# Editing a minibinder against a PEP-utilising enzyme mobile domain

The surface this minibinder covers is a patch of helices and loops where nonpolar side chains lie among acidic groups, a histidine and exposed backbone. It belongs to a PEP-utilising enzyme mobile domain-containing protein from Actinomycetota. All structures and binding effects here are computed, and none is measured in a laboratory.

Target sequence: MSAVLGSGTTVFTNPPVTGIWRMLNTPDDVLSLMDESAEGVVAGVKDAGATFLAPIFDELTAVVCFSGTPMSHIGIVSREYRVPCIMATTLDPVPADGDMVEVNCSETIGTVTGLK

Starting binder: SLFKNLSREEMREIFLKAAEEMLKNVREKRSKGEEDKPFFTEEQAEFLLEYGLFEDVEPPLSKMVLDDVIEYMGFDNAEEMEKSLEENVKSLRQ

This is the structural model for those sequences.
Amino acid sequence: MSAVLGSGTTVFTNPPVTGIWRMLNTPDDVLSLMDESAEGVVAGVKDAGATFLAPIFDELTAVVCFSGTPMSHIGIVSREYRVPCIMATTLDPVPADGDMVEVNCSETIGTVTGLK
Amino acid sequence: SLFKNLSREEMREIFLKAAEEMLKNVREKRSKGEEDKPFFTEEQAEFLLEYGLFEDVEPPLSKMVLDDVIEYMGFDNAEEMEKSLEENVKSLRQ
Repeated sequence: MSAVLGSGTTVFTNPPVTGIWRMLNTPDDVLSLMDESAEGVVAGVKDAGATFLAPIFDELTAVVCFSGTPMSHIGIVSREYRVPCIMATTLDPVPADGDMVEVNCSETIGTVTGLK
Repeated sequence: SLFKNLSREEMREIFLKAAEEMLKNVREKRSKGEEDKPFFTEEQAEFLLEYGLFEDVEPPLSKMVLDDVIEYMGFDNAEEMEKSLEENVKSLRQ
């Protein structure tokens, strides 16, 4: 069963993608993920200026940022690497790490859908 | 990006340097009333660009003032930016 969890501002349009949710709110979260693998990960990020995503950004399936705008750091980088990205996202509930989600950036309003 | 060939320790050091320098800068600019002066030194700007921690944008990093950095990092104000930088430094020092 799927359920729309919330929405935000699409940085640039893309077909829907799916991946495994992972919260990356601190530099240590990124370093830990690098010990595993960032491929297939949909990164949940609180701060739009999270420069610590730099090592893995081009490997991510998508980025869902809870703040900022498409002109913030995360929005700029996502466009350059062509990684689907939603900015200023509100989710209720926020997925747990390991949950499957769909990120749909096909329209100006991007959505996140929980998949089971 | 130069990150692809770095060890975890080296990456941690780069992240910590960036966060500590920005935290020092935000505190200094606010306390001295220098919010309208360049936020980064040329050396700091070069470092951030070299490692891809900031992107080359308008205004360029060497000309950004505090409000430009706040906007680029997606904060509402300097207090939020300072708090976020403090949390990052704390995390990286562990």

Each candidate is made from the template, the best design so far, and compared with it. Target residues are labelled as such; all others are the binder's.

## Histidine in place of Tyr51, leucine in place of Tyr72

This pair is predicted to diminish binding. In helix 3, Tyr72 hydrogen-bonds to target His73 and rests against target Ile76. Leucine loses both interactions, though it keeps the backbone bond and packing with that histidine. Position 51, in helix 2, gives up a glancing contact with target Ala54.

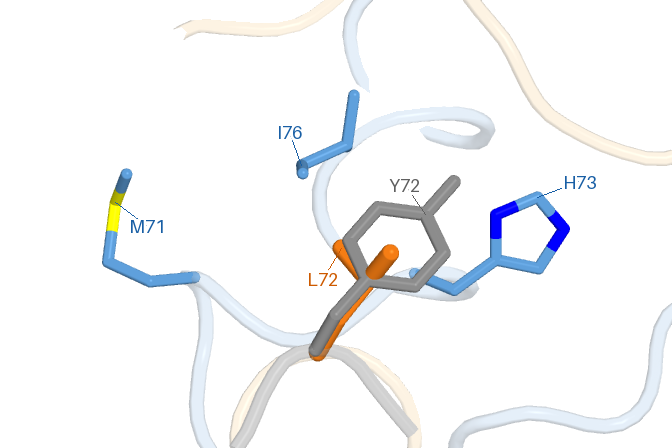
Leucine (orange) in place of Tyr72 (gray), with target Met71, His73 and Ile76 (blue). Dashes in these pictures mark polar contacts in a single prediction; the text follows the consensus of the predictions, so the two can differ.

## Tyrosines in place of Arg8 and Asn88

The predicted effect is strongly negative. In helix 1, Tyr8 bonds to target Asp28 but loses arginine's salt bridge to target Asp35 and its hold on target Met34. Although Tyr88 in helix 4 adds a hydrogen bond to target Asp47, the binder shifts and Arg12 loses its salt bridge too.

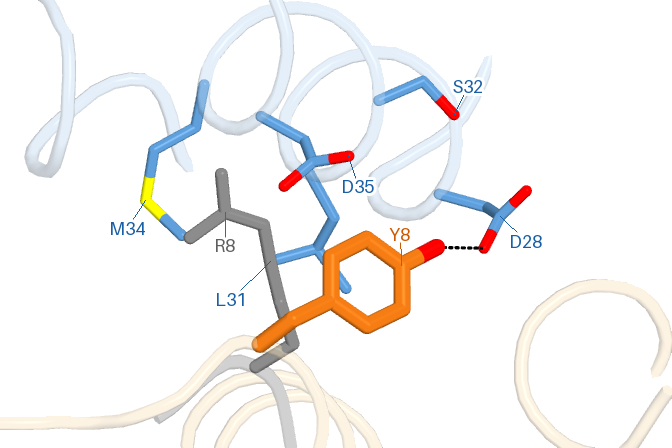
Tyrosine in place of Arg8, with target Asp28, Leu31, Ser32, Met34 and Asp35.

## Tryptophan in place of Phe3

This loop edit is predicted to stabilize the complex. Both rings lie against target Ala54 and Pro55, and the larger indole may cover this nonpolar spot better. Elsewhere, Leu53 and Phe54 gain contacts with target His73, while Met11 leaves target Pro55. The candidate becomes the template.

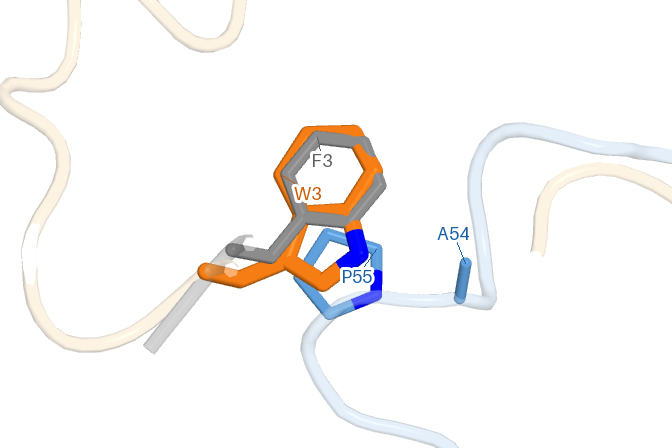
Tryptophan in place of Phe3, with target Ala54 and Pro55.

## Proline in place of Asp56

Proline here is predicted to destabilize the complex. Neither residue makes lasting contact with the target from this loop position, so contacts do not explain the result.

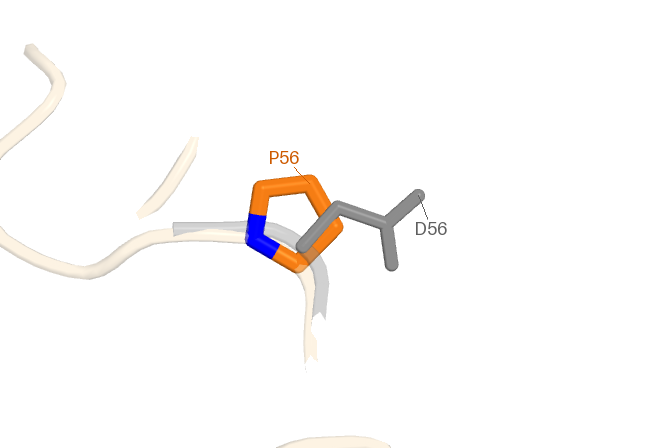
Proline in place of Asp56, with no target residue near enough to draw.

## Glutamine in place of Arg12

The edit is predicted to diminish binding sharply. From helix 1, Arg12 forms a salt bridge with target Asp28 and leans on target Leu31. With neutral glutamine, the binder cannot be placed reliably, suggesting that the charge pair is an anchor.

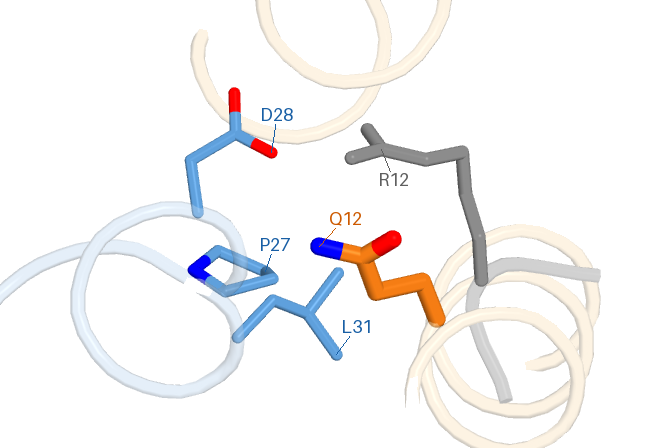
Glutamine in place of Arg12, overlaid on the template's pose, with target Pro27, Asp28 and Leu31.

## Leucine in place of Phe15

Here the predicted effect is negative. Phe15, in helix 1, spans target Pro27, Leu31, Phe52 and Pro55, whereas leucine reaches only target Phe52. Phe54 also leaves target His73. Reduced packing may be the cost in this template.

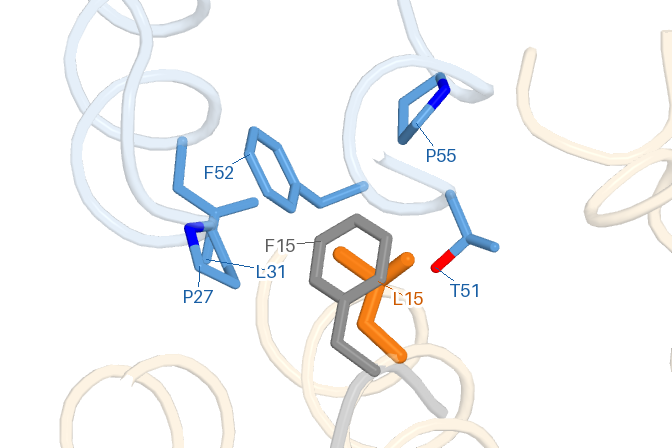
Leucine in place of Phe15, with target Pro27, Leu31, Thr51, Phe52 and Pro55.

## Serine in place of Met22, tryptophan in place of Tyr72

Together these edits are predicted to destabilize the complex greatly. Like leucine, Trp72 keeps the backbone bond but loses tyrosine's other hydrogen bond to target His73 and its contact with target Ile76. Leu53 and Phe54 also release that histidine, and position 22 in helix 1 stops grazing target Thr51.

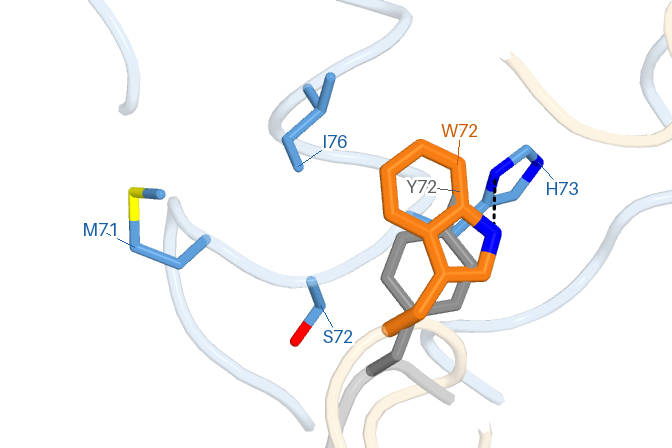
Tryptophan in place of Tyr72, with target Met71, Ser72, His73 and Ile76.

## Tyrosine in place of Lys4, valine in place of Gly52

These loop edits are predicted to diminish binding. Neither the template's Lys4 nor its replacement holds the target steadily. Val52 settles against target Thr51 while Leu53 loses that contact, so the added bulk may simply displace a neighbour.

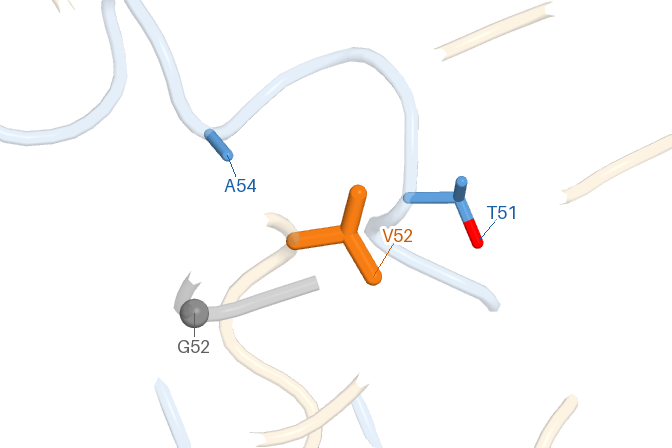
Valine in place of Gly52, with target Thr51 and Ala54.

## Glutamate in place of Met11, isoleucine in place of Met73

A large negative effect is predicted, and no dependable binding arrangement emerges. In the template, Met11 in helix 1 covers target Leu31 and Met34, while Met73 in helix 3 pairs backbones with target Gly49. Either charge on a nonpolar patch or branching beside a backbone bond could be responsible.

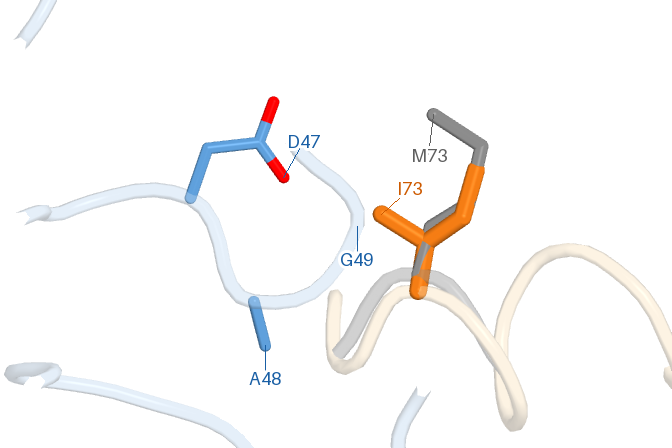
Isoleucine in place of Met73, with target Asp47, Ala48 and Gly49.

## Lysine in place of Trp3, phenylalanine in place of Met73

This candidate is predicted to diminish binding severely, and its placement is uncertain. Lysine removes the ring covering target Ala54 and Pro55, while phenylalanine may crowd target Gly49. Their contributions cannot be separated.

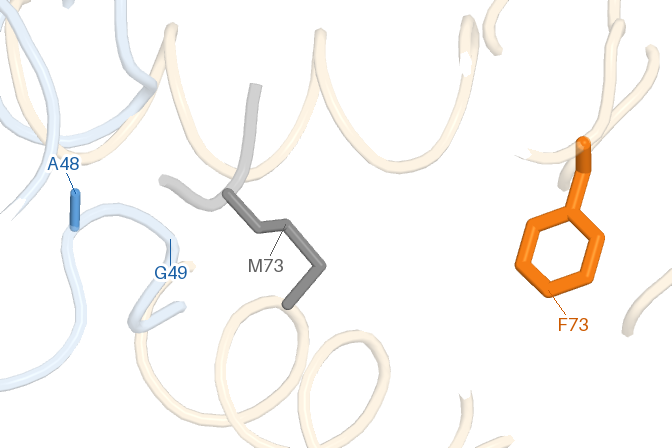
Phenylalanine in place of Met73, overlaid on the template's pose, with target Ala48 and Gly49.

## Threonine in place of Ser84, aspartate in place of Ser91

These helix 4 edits are predicted to boost binding. Ser91 hydrogen-bonds to target Asp28; Asp91 nestles against that residue and bonds to its backbone, despite their shared charge. Thr84 loses serine's hydrogen bond to target Asp47. Such mixed changes do not clearly explain the gain, but both edits enter the template.

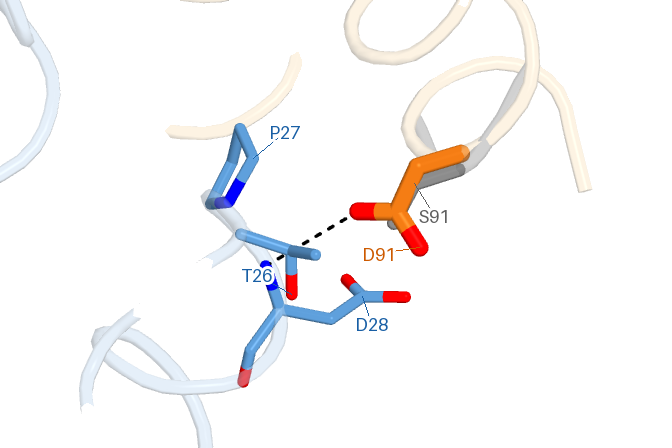
Aspartate in place of Ser91, with target Thr26, Pro27 and Asp28.

## Histidine in place of Phe54, arginine in place of Asp91

The pair is predicted to destabilize the complex markedly. Arginine might seem a natural partner for target Asp28, yet it touches only target Thr26, and the backbone bond disappears. In the loop, His54 keeps target Thr51 but loses target His73.

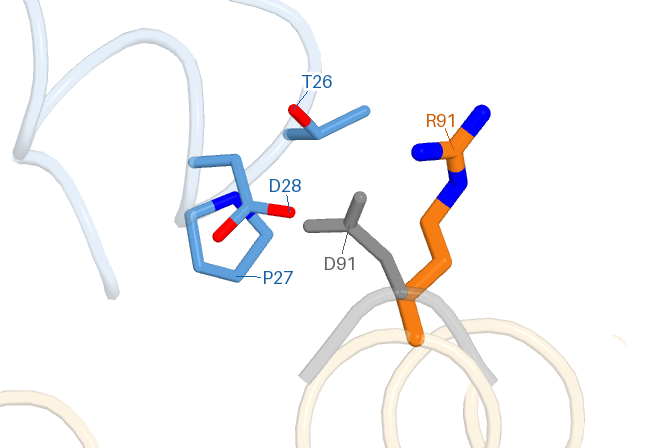
Arginine in place of Asp91, with target Thr26, Pro27 and Asp28.

## Serine in place of Val57, glutamate in place of Asp91

The predicted effect is negative. The longer Glu91 bonds to target Thr26 instead of the backbone of target Asp28, while staying near the latter's charge. In the loop, small, polar Ser57 only brushes target Ile76, where valine sits snugly.

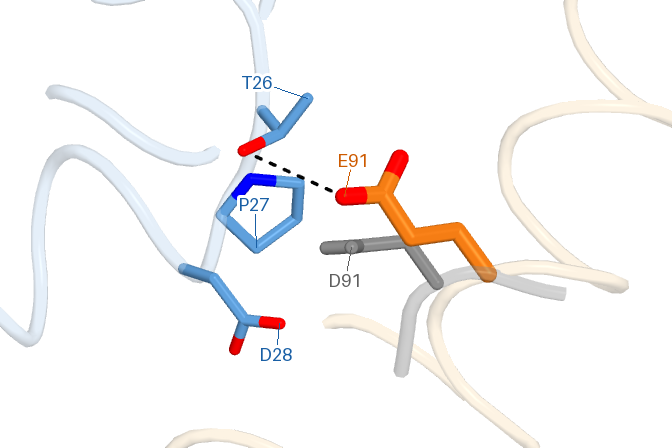
Glutamate in place of Asp91, with target Thr26, Pro27 and Asp28.

## Tryptophan in place of Gly52, valine in place of Glu55

These loop edits are predicted to diminish binding greatly. Where glycine skims target Ala54, Trp52 reaches target Thr51, Phe52 and His73. However, position 55 loses target Val77, Val57 loses target Ile76, and binder Glu80 approaches the like-charged target Asp47. The new contacts apparently cannot offset these disturbances.

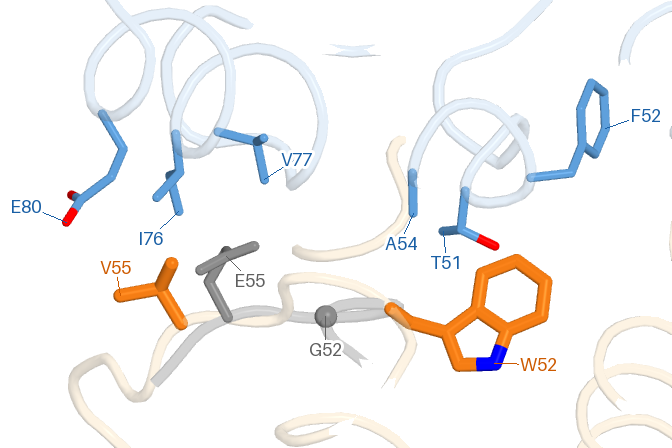
Tryptophan and valine in place of Gly52 and Glu55, with target Thr51, Phe52, Ala54, Ile76, Val77 and Glu80.

## Leucine in place of Phe15, threonine in place of Val65

This combination is predicted to stabilize the complex. Leu15 again keeps only target Phe52, and loop position 65 has no steady contact before or after. Elsewhere, Glu55 gains a hydrogen bond to target His73 as Tyr72 loses one, and Asn88 and Asp91 meet target Pro27.

Leucine alone is unfavorable on an earlier template, so its effect seems to depend on context, whether Thr65, the helix 4 edits or both. Leu15 and Thr65 are carried forward.

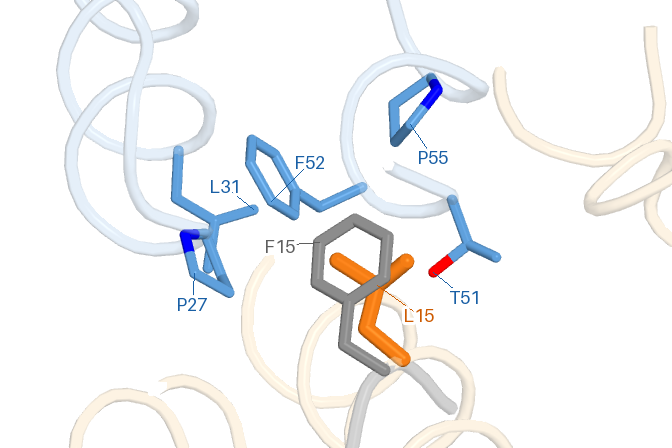
Leucine in place of Phe15, with target Pro27, Leu31, Thr51, Phe52 and Pro55.

## Proline in place of Glu55, serine in place of Thr84

Predicted binding is essentially unchanged. Pro55 trades glutamate's contacts with target His73, Ile76 and Glu80 for target Val77. Hydrogen bonds return from Ser84 to target Asp47 and from Tyr72 to target His73, perhaps compensating. The template stays.

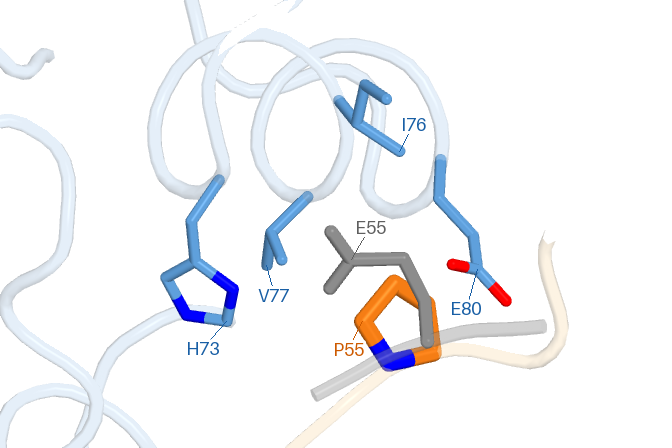
Proline in place of Glu55, with target His73, Ile76, Val77 and Glu80.

## Prolines in place of Glu55 and Asp56

The predicted effect is about neutral. Pro55 rests on target Ile76 and Val77, while Pro56 makes no lasting contact. The loop releases target His73, possibly balanced by Tyr72's restored hydrogen bond and wider packing by Leu15. Neither edit is kept.

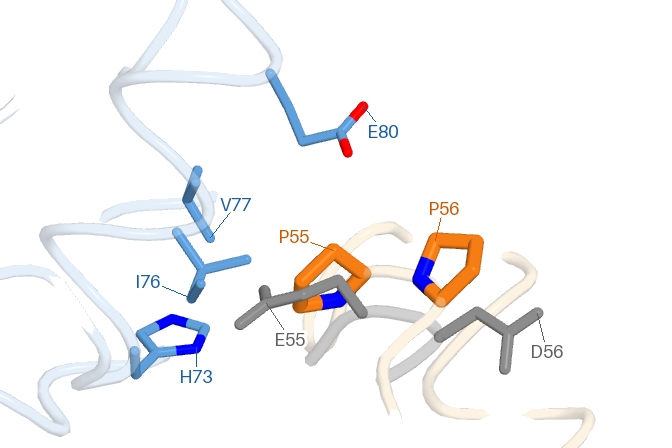
Prolines in place of Glu55 and Asp56, with target His73, Ile76, Val77 and Glu80.

## The resulting design

The best design carries Trp3, Leu15, Thr65, Thr84 and Asp91, which together are predicted to boost binding greatly over the start.

Final binder: SLWKNLSREEMREILLKAAEEMLKNVREKRSKGEEDKPFFTEEQAEFLLEYGLFEDVEPPLSKMTLDDVIEYMGFDNAEEMEKTLEENVKDLRQ

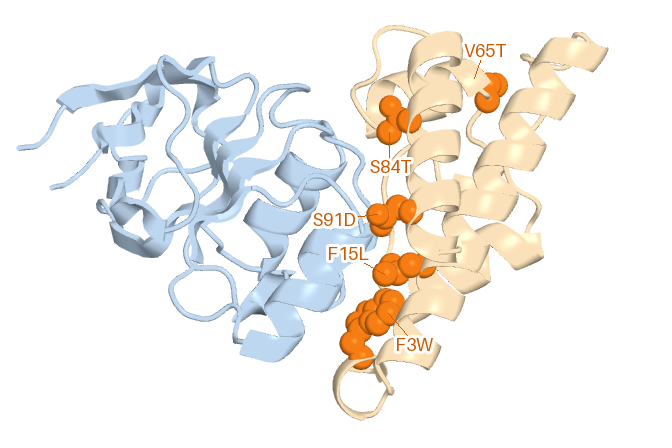
The final complex, with the target pale blue, the binder pale orange and changed side chains as orange spheres.

## What this target wants

In helix 1, the predictions favor arginines at 8 and 12 facing target Asp28 and Asp35, with nonpolar residues at 11 and 15 covering target Leu31, Met34 and Phe52. They also favor a broad aromatic ring at 3 over target Ala54 and Pro55. Single edits support Arg12 and Trp3 directly.

Paired edits give less certain guidance. They point to Phe54 and Tyr72 around target His73, nonpolar Val57 against target Ile76, flexible Met73 beside target Gly49, and a short aspartate at 91 that reaches the backbone of target Asp28.

The predictions discourage removing the arginines, charging the nonpolar contacts at 3 and 11, or adding bulk at Gly52. As Leu15 shows, an edit disfavored alone can still belong to a favored combination.